# Shaping an antibody against a Flavobacteriaceae sorting domain

The starting design is an antibody Fv whose loops rest across strands and loops of a T9SS type A sorting domain-containing protein from Flavobacteriaceae. All structures here are computed, and every statement about binding is a prediction drawn from them, not a measurement.

Target: MKKSYFLTLFFTLVLFATSQVVEAQNFTRDTPIQENIEGLTIYPNPVSSSRTFIYITSKRNLTKRIEVFNVLGKQIHATKLVGKELSITNLSTGVYILKITEGDVSETRKLVIK

Starting design: VH: QVQLQESGPGLVKPSETLSLTCTVSGFSVSDHHWHWVRQAPGKGLEWLGVIPTDGKTNYNTPFTSRLTISVDTSKNQFSLKLSSVTAADTAVYYCARLGISSSTHWGQGTLVTVSS VL: EIVLTQSPDFQSVTPKEKVTITCRASQSIESGLHWYQQKPDQSPKLLIKHASTLASGIPSRFSGSGSGTDFTLTINSLEAEDAATYYCQQYQSRPFTFGQGTKLEIK

Backbone model:
């Protein structure tokens, strides 16, 4: 009788301990994922239609994918931005939504061309 | 390789229309912004205008009433027409792809003389 | 319209010397400036893009600097083949404009 209780308690503790180790490893792997592009700045905005480019910068300043949508949700243009100057010469006066992806993180911003 | 080549008459009479064509090789004319630039003999470069991919042309202010830039996708060409020319329009005319974030390409240039 | 004023209009320079050409904009163009080289009877050739970035295939003796209204093209140790006219061009706003040019000769 006493040996049976002791073995049951021992296996329970071992299972609990291994569960904590697995959860601790998962917790470490589940470090908060950054949901936005840190320091993302778009300038100037609003921008004059006579201007040919805007700046898109971030703290990491890595290569970005820029997807441009009109207010109806249609993708007008997509490009890879290596530097900081995004050409806007193909965009008319209006309001646009920019989806900006840097690494694994995406963020949207409104662009106003007047 | 990308090549731009201007073609058209080298002599135009005053008050007539100067007409030039740029033939594009290596790219589709529909995919880029196309510029015209001119240079009077012994003078500097003067930007005339651009036809962007959306077709909404933009002209340098002195030329807004006289200049037309157009695209012919079937021939992979874009064109310049400058009406009511005078001797002041005598220049070497360049067609160009002037990149902001892309590469830059210039044609060889063609001299157009406005003379009686 | 953004006016670009280059200085000097003309310069005669001994080989191997450093050459400095300036371009002043009538209002801030940030870094929206290119430099071109044009040899006689040739099309303009891009040297420097975005004020300071060396264009592909251009020798490292060429460099650009500046932002806002004041820009500089530098040729470090001039070579005979560098005899040409140099133009700055702004692309920040339409209409695009060019400087009046700087003609560079070899002594």
């Amino acid at each position: 009788m006493k040996k049976s209780y002791f073995l049951t308690l021992f296996f329970t503790l071992v299972l609990f301990a291994t569960s904590q180790v697995v959860e601790a490893q998962n917790f470490t792997r589940d470090t908060p994922i950054q949901e936005n592009i840190e320091g993302l700045t778009i300038y100037p905005n609003p921008v004059s239609s006579s201007r040919t480019f805007i700046y898109i910068t971030s703290k990491r300043n890595l290569t970005k994918r820029i997807e441009v949508f009109n207010v109806l949700g249609k993708q007008i243009h997509a490009t890879k931005l290596v530097g900081k100057e995004l050409s806007i010469t193909n965009l008319s006066t209006g309001v646009y939504i920019l989806k900006i992806t840097e690494g694994d993180v995406s963020e949207t911003r409104k662009l106003v061309i007047k | 390789q990308v090549q731009l080549q201007e073609s058209g008459p080298g002599l135009v009479k005053p008050s007539e229309t100067l007409s030039l064509t740029c033939t594009v090789s290596g790219f589709s004319v529909s995919d880029h912004h196309w510029h015209w630039v001119r240079q009077a003999p012994g003078k500097g470069l003067e930007w005339l205008g651009v036809i962007p991919t959306d077709g909404k042309t933009n002209y340098n202010t002195p030329f807004t009433s006289r200049l037309t830039i157009s695209v012919d996708t079937s021939k992979n060409q874009f064109s310049l027409k400058l009406s009511s020319v005078t001797a002041a329009d005598t220049a070497v005319y360049y067609c160009a792809r002037l990149g902001i974030s892309s590469s830059t390409h210039w044609g060889q240039g063609t001299l157009v003389t406005v003379s009686s | 319209e953004i006016v670009l004023t280059q200085s000097p209009d003309f310069q005669s320079v001994t080989p191997k010397e450093k050459v400095t050409i300036t371009c002043r904009a009538s209002q801030s163009i940030e870094s929206g400036l290119h430099w071109y080289q044009q040899k006689p009877d040739q099309s303009p050739k891009l040297l420097i893009k975005h004020a300071s970035t060396l264009a592909s295939g251009i020798p490292s003796r060429f460099s650009g600097s500046g932002s806002g209204t004041d820009f500089t093209l530098t040729i470090n140790s001039l070579e005979a083949e560098d005899a040409a006219t140099y133009y700055c061009q702004q692309y920040q706003s339409r209409p695009f404009t060019f400087g009046q040019g700087t003609k560079l000769e070899i002594k």

H: and L: mark the antibody's heavy and light chains, and target residues carry no prefix. Numbering runs sequentially along each chain.

The light chain's third loop lies against Ser50 through Phe53, while L:Glu30 pairs with Arg51 and L:His50 hydrogen-bonds to Glu85. The heavy chain sets H:Ile100 against Thr52 and Phe53 and also reaches the loop carrying Thr89, Asn90 and Ser92.

## 1. L:Arg94

L:Arg94 rests on Thr89 and hydrogen-bonds to Ser50, backbone to backbone. What follows from changing L:arginine 94 to aspartate?

Predicted affinity falls sharply, and the start remains the running best. No reliable pose emerges, but aspartate may be too short to cover the surface that arginine reaches.

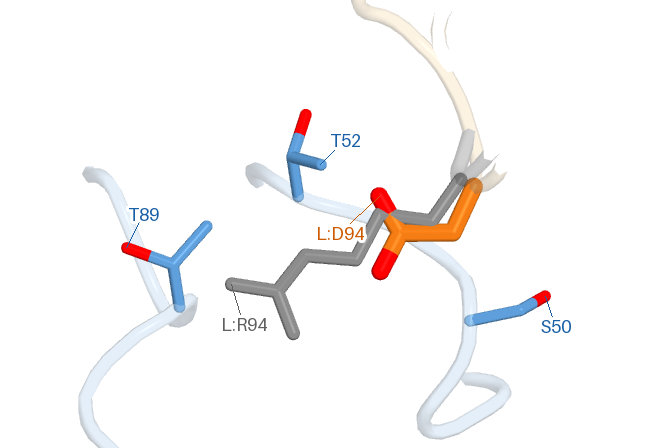
L:arginine 94 to aspartate is overlaid on the earlier pose near Ser50, Thr52 and Thr89, with the old side chain gray, the new one orange and target residues blue. These views use one predicted model apiece and draw its polar contacts as dashes; some don't hold up in repeat predictions, and the text doesn't count them.

## 2. H:His33

In the first heavy loop, H:His33 hydrogen-bonds to Thr89 and leans on Asn90. How does H:histidine 33 to asparagine fare?

It ranks higher and becomes the running best. Asparagine keeps the bond to Thr89 without the Asn90 contact, suggesting that a compact polar group suits this spot.

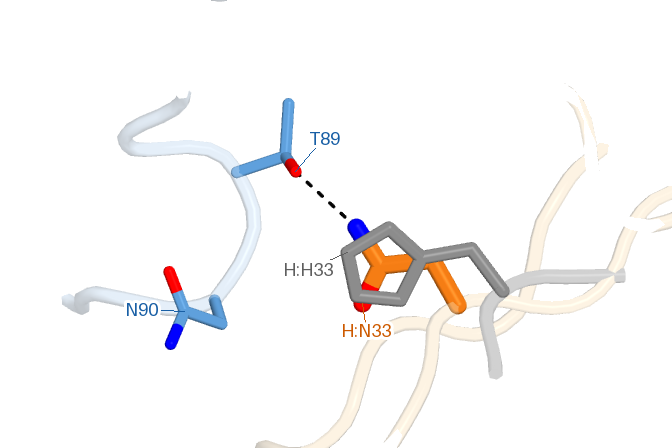
H:histidine 33 to asparagine appears beside Thr89 and Asn90.

## 3. H:Pro52 and H:Ile100

H:Pro52, in the second heavy loop, grazes Thr89, while H:Ile100, in the third, nestles against Thr52, Phe53 and Ser87. What if we change H:proline 52 to phenylalanine and H:isoleucine 100 to proline?

The pair is predicted to weaken binding greatly and is dropped. The model cannot place it with confidence. Proline may remove hydrophobic contact, or phenylalanine may crowd Thr89, and this step cannot separate the two.

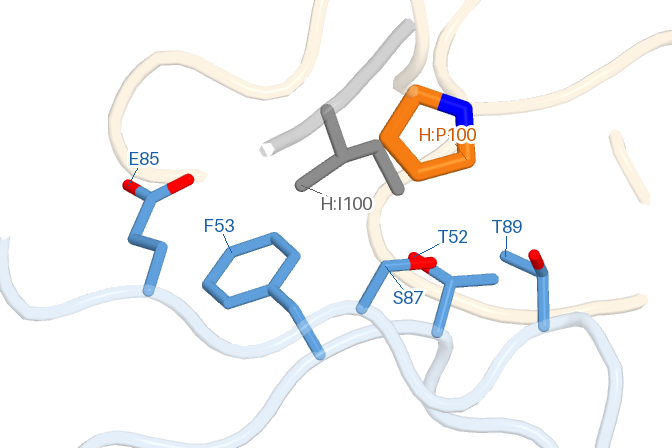
H:isoleucine 100 to proline is shown with Thr52, Phe53 and Ser87.

## 4. L:Tyr91

L:Tyr91, in the third light loop, lies against Phe53 and Glu85, hydrogen-bonding to Glu85 and, through its backbone, to Thr52. What does L:tyrosine 91 to arginine do?

Predicted affinity decreases steeply, so tyrosine stays. The pose is uncertain, but a positive charge near Glu85 apparently cannot substitute for a ring against Phe53.

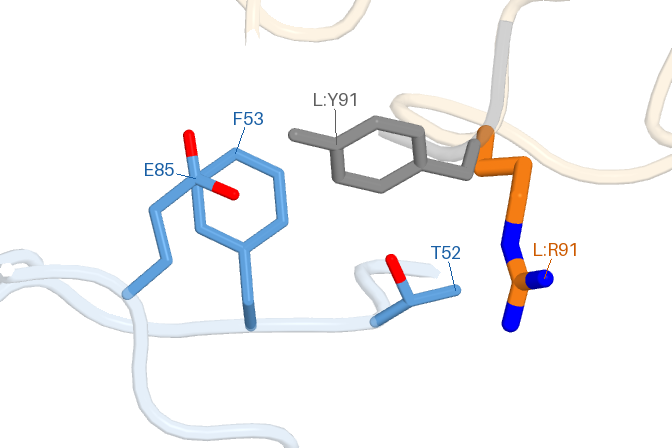
L:tyrosine 91 to arginine is overlaid on the earlier pose with Thr52, Phe53 and Glu85.

## 5. H:Asn33 and H:Pro52

H:Asn33 hydrogen-bonds to Thr89, which H:Pro52 only brushes. What comes of changing H:asparagine 33 to aspartate and H:proline 52 to histidine?

Predicted affinity rises, and both replacements carry forward. Aspartate retains the hydrogen bond, and histidine settles against Thr89. Elsewhere, L:Gln92 gains contact with Arg51 and L:Arg94 with Thr52, while H:Asp54 loses its hydrogen bond to Ser92. A snugger fit around Thr89 may explain the gain, though neither replacement can be credited alone.

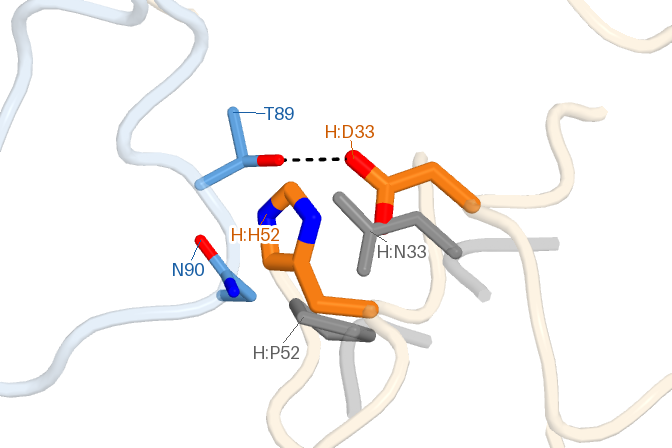
H:asparagine 33 to aspartate and H:proline 52 to histidine appear with Thr89 and Asn90.

## 6. H:Ser101

From the third heavy loop, H:Ser101 hydrogen-bonds to the backbone of Glu85. Where does H:serine 101 to valine rank?

It ranks far lower, and serine is kept. There is no dependable pose, but valine lacks a hydroxyl and presumably forfeits that bond to the strand.

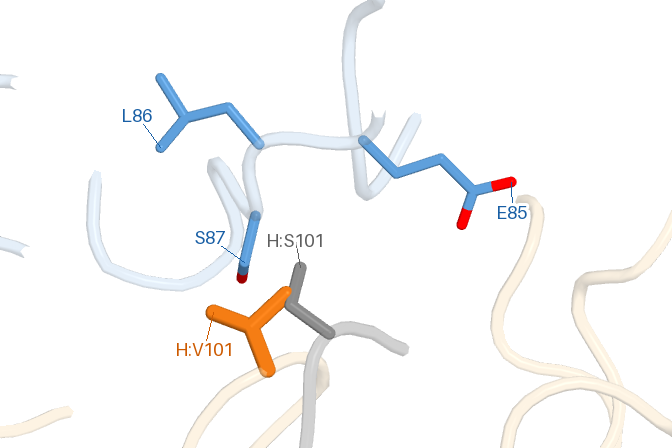
H:serine 101 to valine is drawn beside Glu85, Leu86 and Ser87.

## 7. L:Tyr91

L:Tyr91 still contacts Thr52, Phe53 and Glu85. What is the effect of L:tyrosine 91 to asparagine, a smaller polar residue?

A large fall in predicted affinity leaves the running best unchanged. The variant's placement is unresolved, but a short amide probably cannot span Phe53 and Glu85 as tyrosine does.

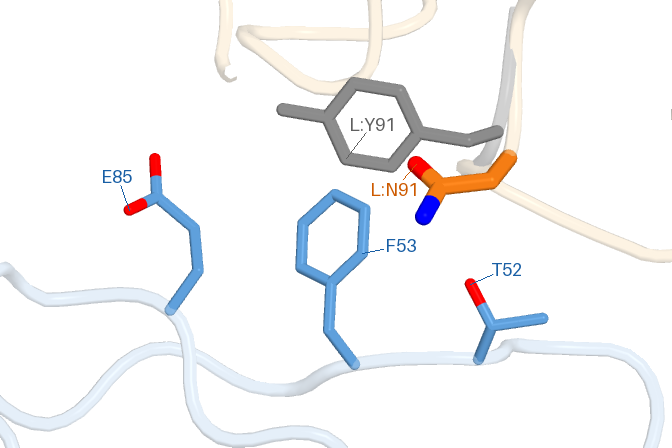
L:tyrosine 91 to asparagine appears with Thr52, Phe53 and Glu85.

## 8. H:Ile100 and H:Ser101

H:Ile100 sits against Thr52 and Phe53, and H:Ser101 bonds to the Glu85 backbone. What happens with H:isoleucine 100 to valine plus H:serine 101 to arginine?

The combination ranks much lower and is set aside. The antibody adopts a different pose, with valine on Ser50. Arginine hydrogen-bonds to the backbones of Ser49, Arg51, Ile88 and Leu91 and touches Ser92 and Ile113. These new contacts apparently do not make up for losing the original fit.

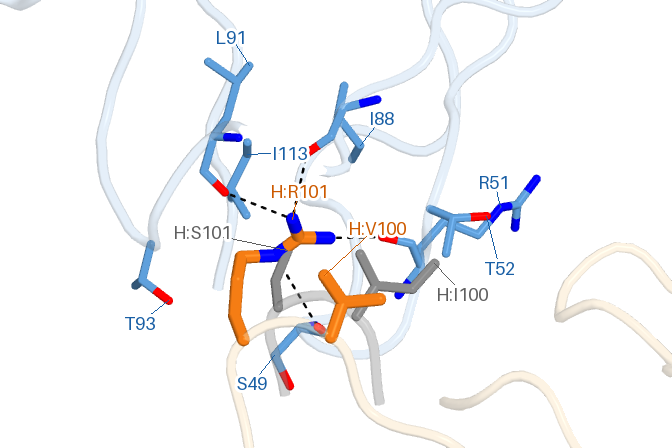
H:isoleucine 100 to valine and H:serine 101 to arginine appear near Ser49, Arg51, Ile88 and Leu91, with the old binder overlaid on the new pose.

## 9. L:Gly32

L:Gly32, in the first light loop, scarcely reaches Phe53. How does the design respond to L:glycine 32 to proline?

Predicted affinity decreases greatly, so glycine remains. Proline meets Phe53, but L:Gln92 loses its own contact with that ring. The exchange alone hardly explains so large a loss, and proline's rigid backbone may strain the loop.

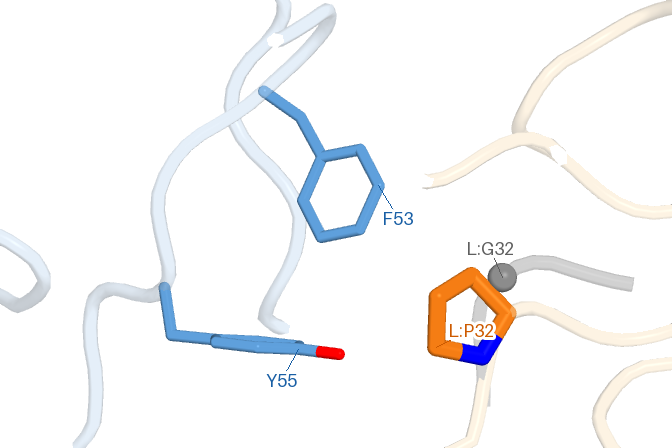
L:glycine 32 to proline is shown beside Phe53 and Tyr55.

## 10. L:Arg94

L:Arg94 now touches Thr52 and hydrogen-bonds to the backbones of Ser49 and Ser50. What does L:arginine 94 to tyrosine bring?

The replacement is predicted to strengthen binding and joins the running best. Tyrosine lies against Thr52 and Thr89. Arginine's hydrogen bonds disappear, as do the contacts of L:Gln92 with Arg51 and L:Phe96 with Thr52. A broad ring covering both threonines plausibly outweighs those losses.

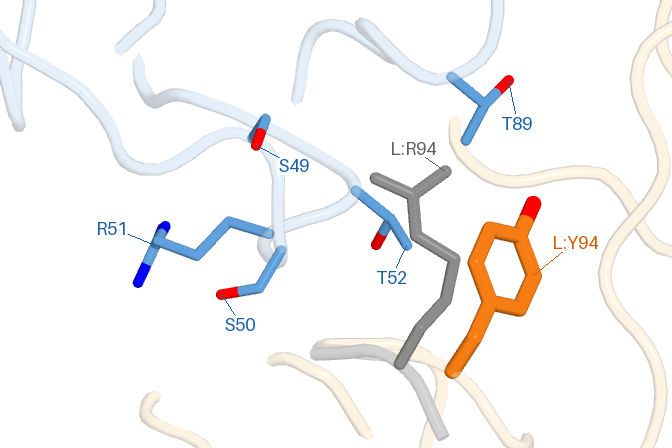
L:arginine 94 to tyrosine appears with Ser49, Ser50, Thr52 and Thr89.

## 11. L:Glu30

In the first light loop, L:Glu30 forms a salt bridge with Arg51 and both touches and hydrogen-bonds to Tyr55. How does L:glutamate 30 to tryptophan compare?

It ranks far lower and is discarded. The model settles on no trustworthy pose, but losing the negative charge opposite Arg51 is a likely cause, perhaps compounded by bulk.

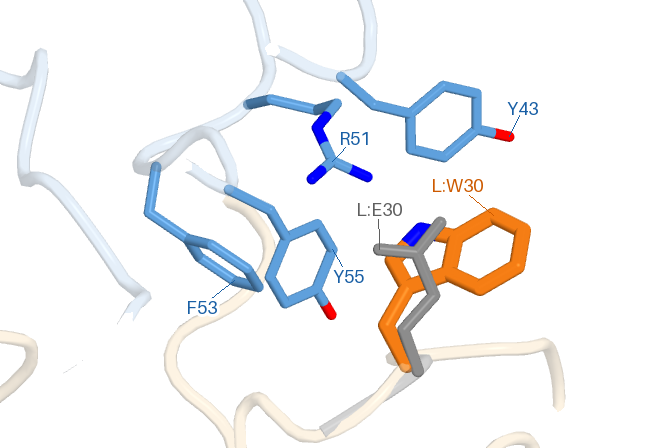
L:glutamate 30 to tryptophan is overlaid on the earlier pose near Tyr43, Arg51, Phe53 and Tyr55.

## 12. L:Tyr91

L:Tyr91 now rests on Phe53, with its backbone bonded to Thr52. What results from L:tyrosine 91 to serine?

Predicted affinity falls steeply, and tyrosine is retained. The pose is again unreliable. Serine offers a hydroxyl without the ring or its reach, which suggests that those features matter here.

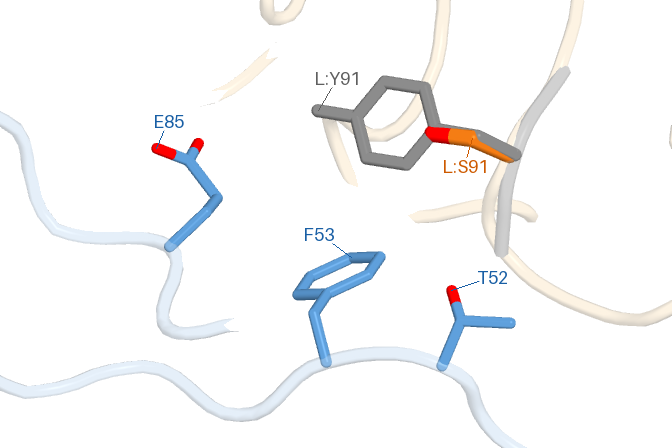
L:tyrosine 91 to serine is overlaid on the earlier pose beside Thr52, Phe53 and Glu85.

## 13. L:Tyr91 and L:Tyr94

L:Tyr91 meets Phe53, and L:Tyr94 covers Thr52 and Thr89. What if we combine L:tyrosine 91 to methionine with L:tyrosine 94 to glycine?

Together they are predicted to weaken binding severely, and neither is kept. No convincing pose is found. Removing both rings probably strips away much of the loop's packing, though each replacement's share is unknown.

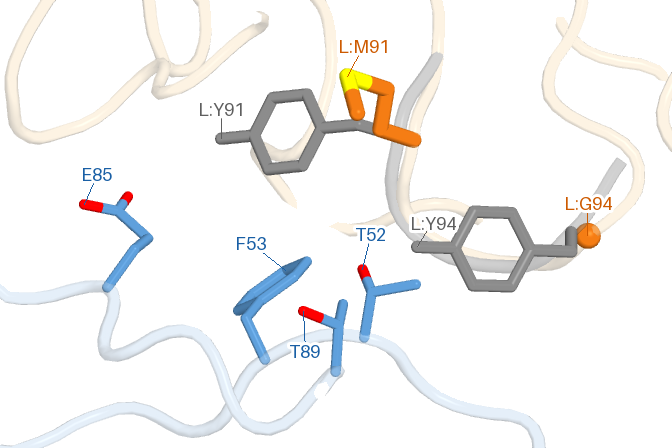
L:tyrosine 91 to methionine and L:tyrosine 94 to glycine are overlaid on the earlier pose with Thr52, Phe53, Glu85 and Thr89.

## 14. L:Gln92 and L:Tyr94

L:Gln92 touches Phe53 and holds Thr52 through backbone hydrogen bonds, while L:Tyr94 spans Thr52 and Thr89. How do L:glutamine 92 to isoleucine and L:tyrosine 94 to serine fare together?

Predicted affinity decreases, and the running best stands. Isoleucine preserves glutamine's contacts and adds Arg51, but serine only skims Ser50 and Thr52. L:Ser31 also loses its hydrogen bonds to Tyr55 and Glu85. The missing ring and those lost bonds may both contribute.

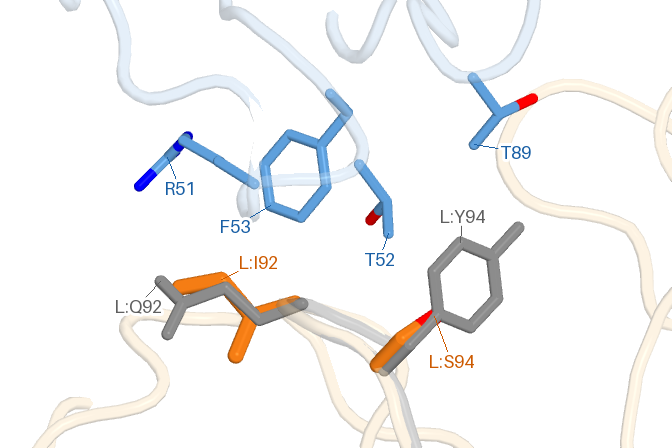
L:glutamine 92 to isoleucine and L:tyrosine 94 to serine appear with Arg51, Thr52, Phe53 and Thr89.

## 15. L:Ser93

In the same loop, L:Ser93 makes only glancing contact with Ser50 and Thr52. Where does L:serine 93 to phenylalanine land?

The variant ranks lower, so serine stays. Phenylalanine presses against Ser50 and Arg51, and H:His52 gains a hydrogen bond to the Thr89 backbone, but L:Ser31 loses its bonds to Tyr55. The added bulk may shift the light chain away from that strand.

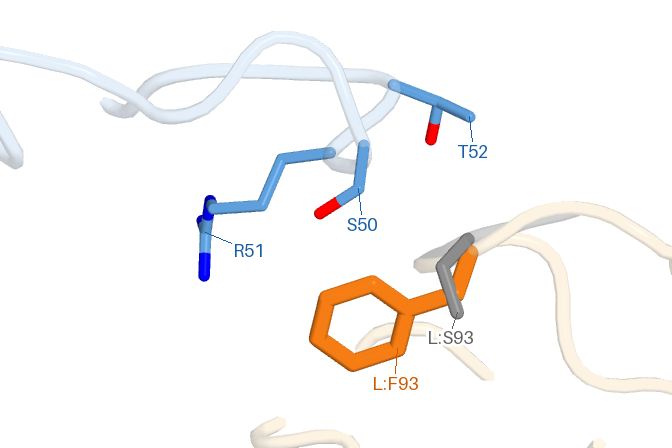
L:serine 93 to phenylalanine is drawn with Ser50, Arg51 and Thr52.

## What this target asks of a binder

The best design overall comes from step 10 and ranks far higher than the start. It carries H:histidine 33 to aspartate, H:proline 52 to histidine and L:arginine 94 to tyrosine.

Final design: VH: QVQLQESGPGLVKPSETLSLTCTVSGFSVSDHDWHWVRQAPGKGLEWLGVIHTDGKTNYNTPFTSRLTISVDTSKNQFSLKLSSVTAADTAVYYCARLGISSSTHWGQGTLVTVSS VL: EIVLTQSPDFQSVTPKEKVTITCRASQSIESGLHWYQQKPDQSPKLLIKHASTLASGIPSRFSGSGSGTDFTLTINSLEAEDAATYYCQQYQSYPFTFGQGTKLEIK

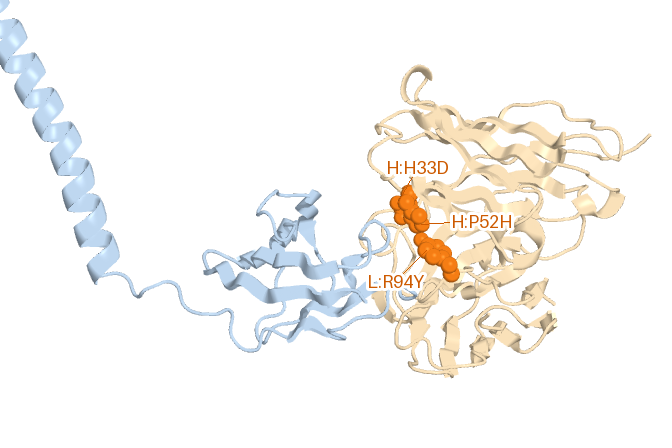
The final complex shows the target in pale blue and the binder in pale orange, with side chains that differ from the start as orange spheres.

The predictions favor an interface centered on Thr52 and Phe53, with aromatic rings at L:Tyr91 and L:Tyr94 and backbone hydrogen bonds from L:Tyr91 and L:Gln92. Hydrophobic H:Ile100 completes this patch, although it is never varied alone.

Around that center, they favor acidic L:Glu30 opposite Arg51 and small hydrogen-bonding residues along the strands, with L:Ser31 at Tyr55 and Glu85 and H:Ser101 now at the Ser87 backbone. Near Thr89, they prefer a short polar side chain such as H:Asp33, accompanied by H:His52.

They disfavor replacing L:Tyr91, shrinking L:Tyr94, putting proline in place of L:Gly32, and adding bulk at L:Glu30, L:Ser93 or H:Ser101. A new contact is best judged alongside whatever it displaces.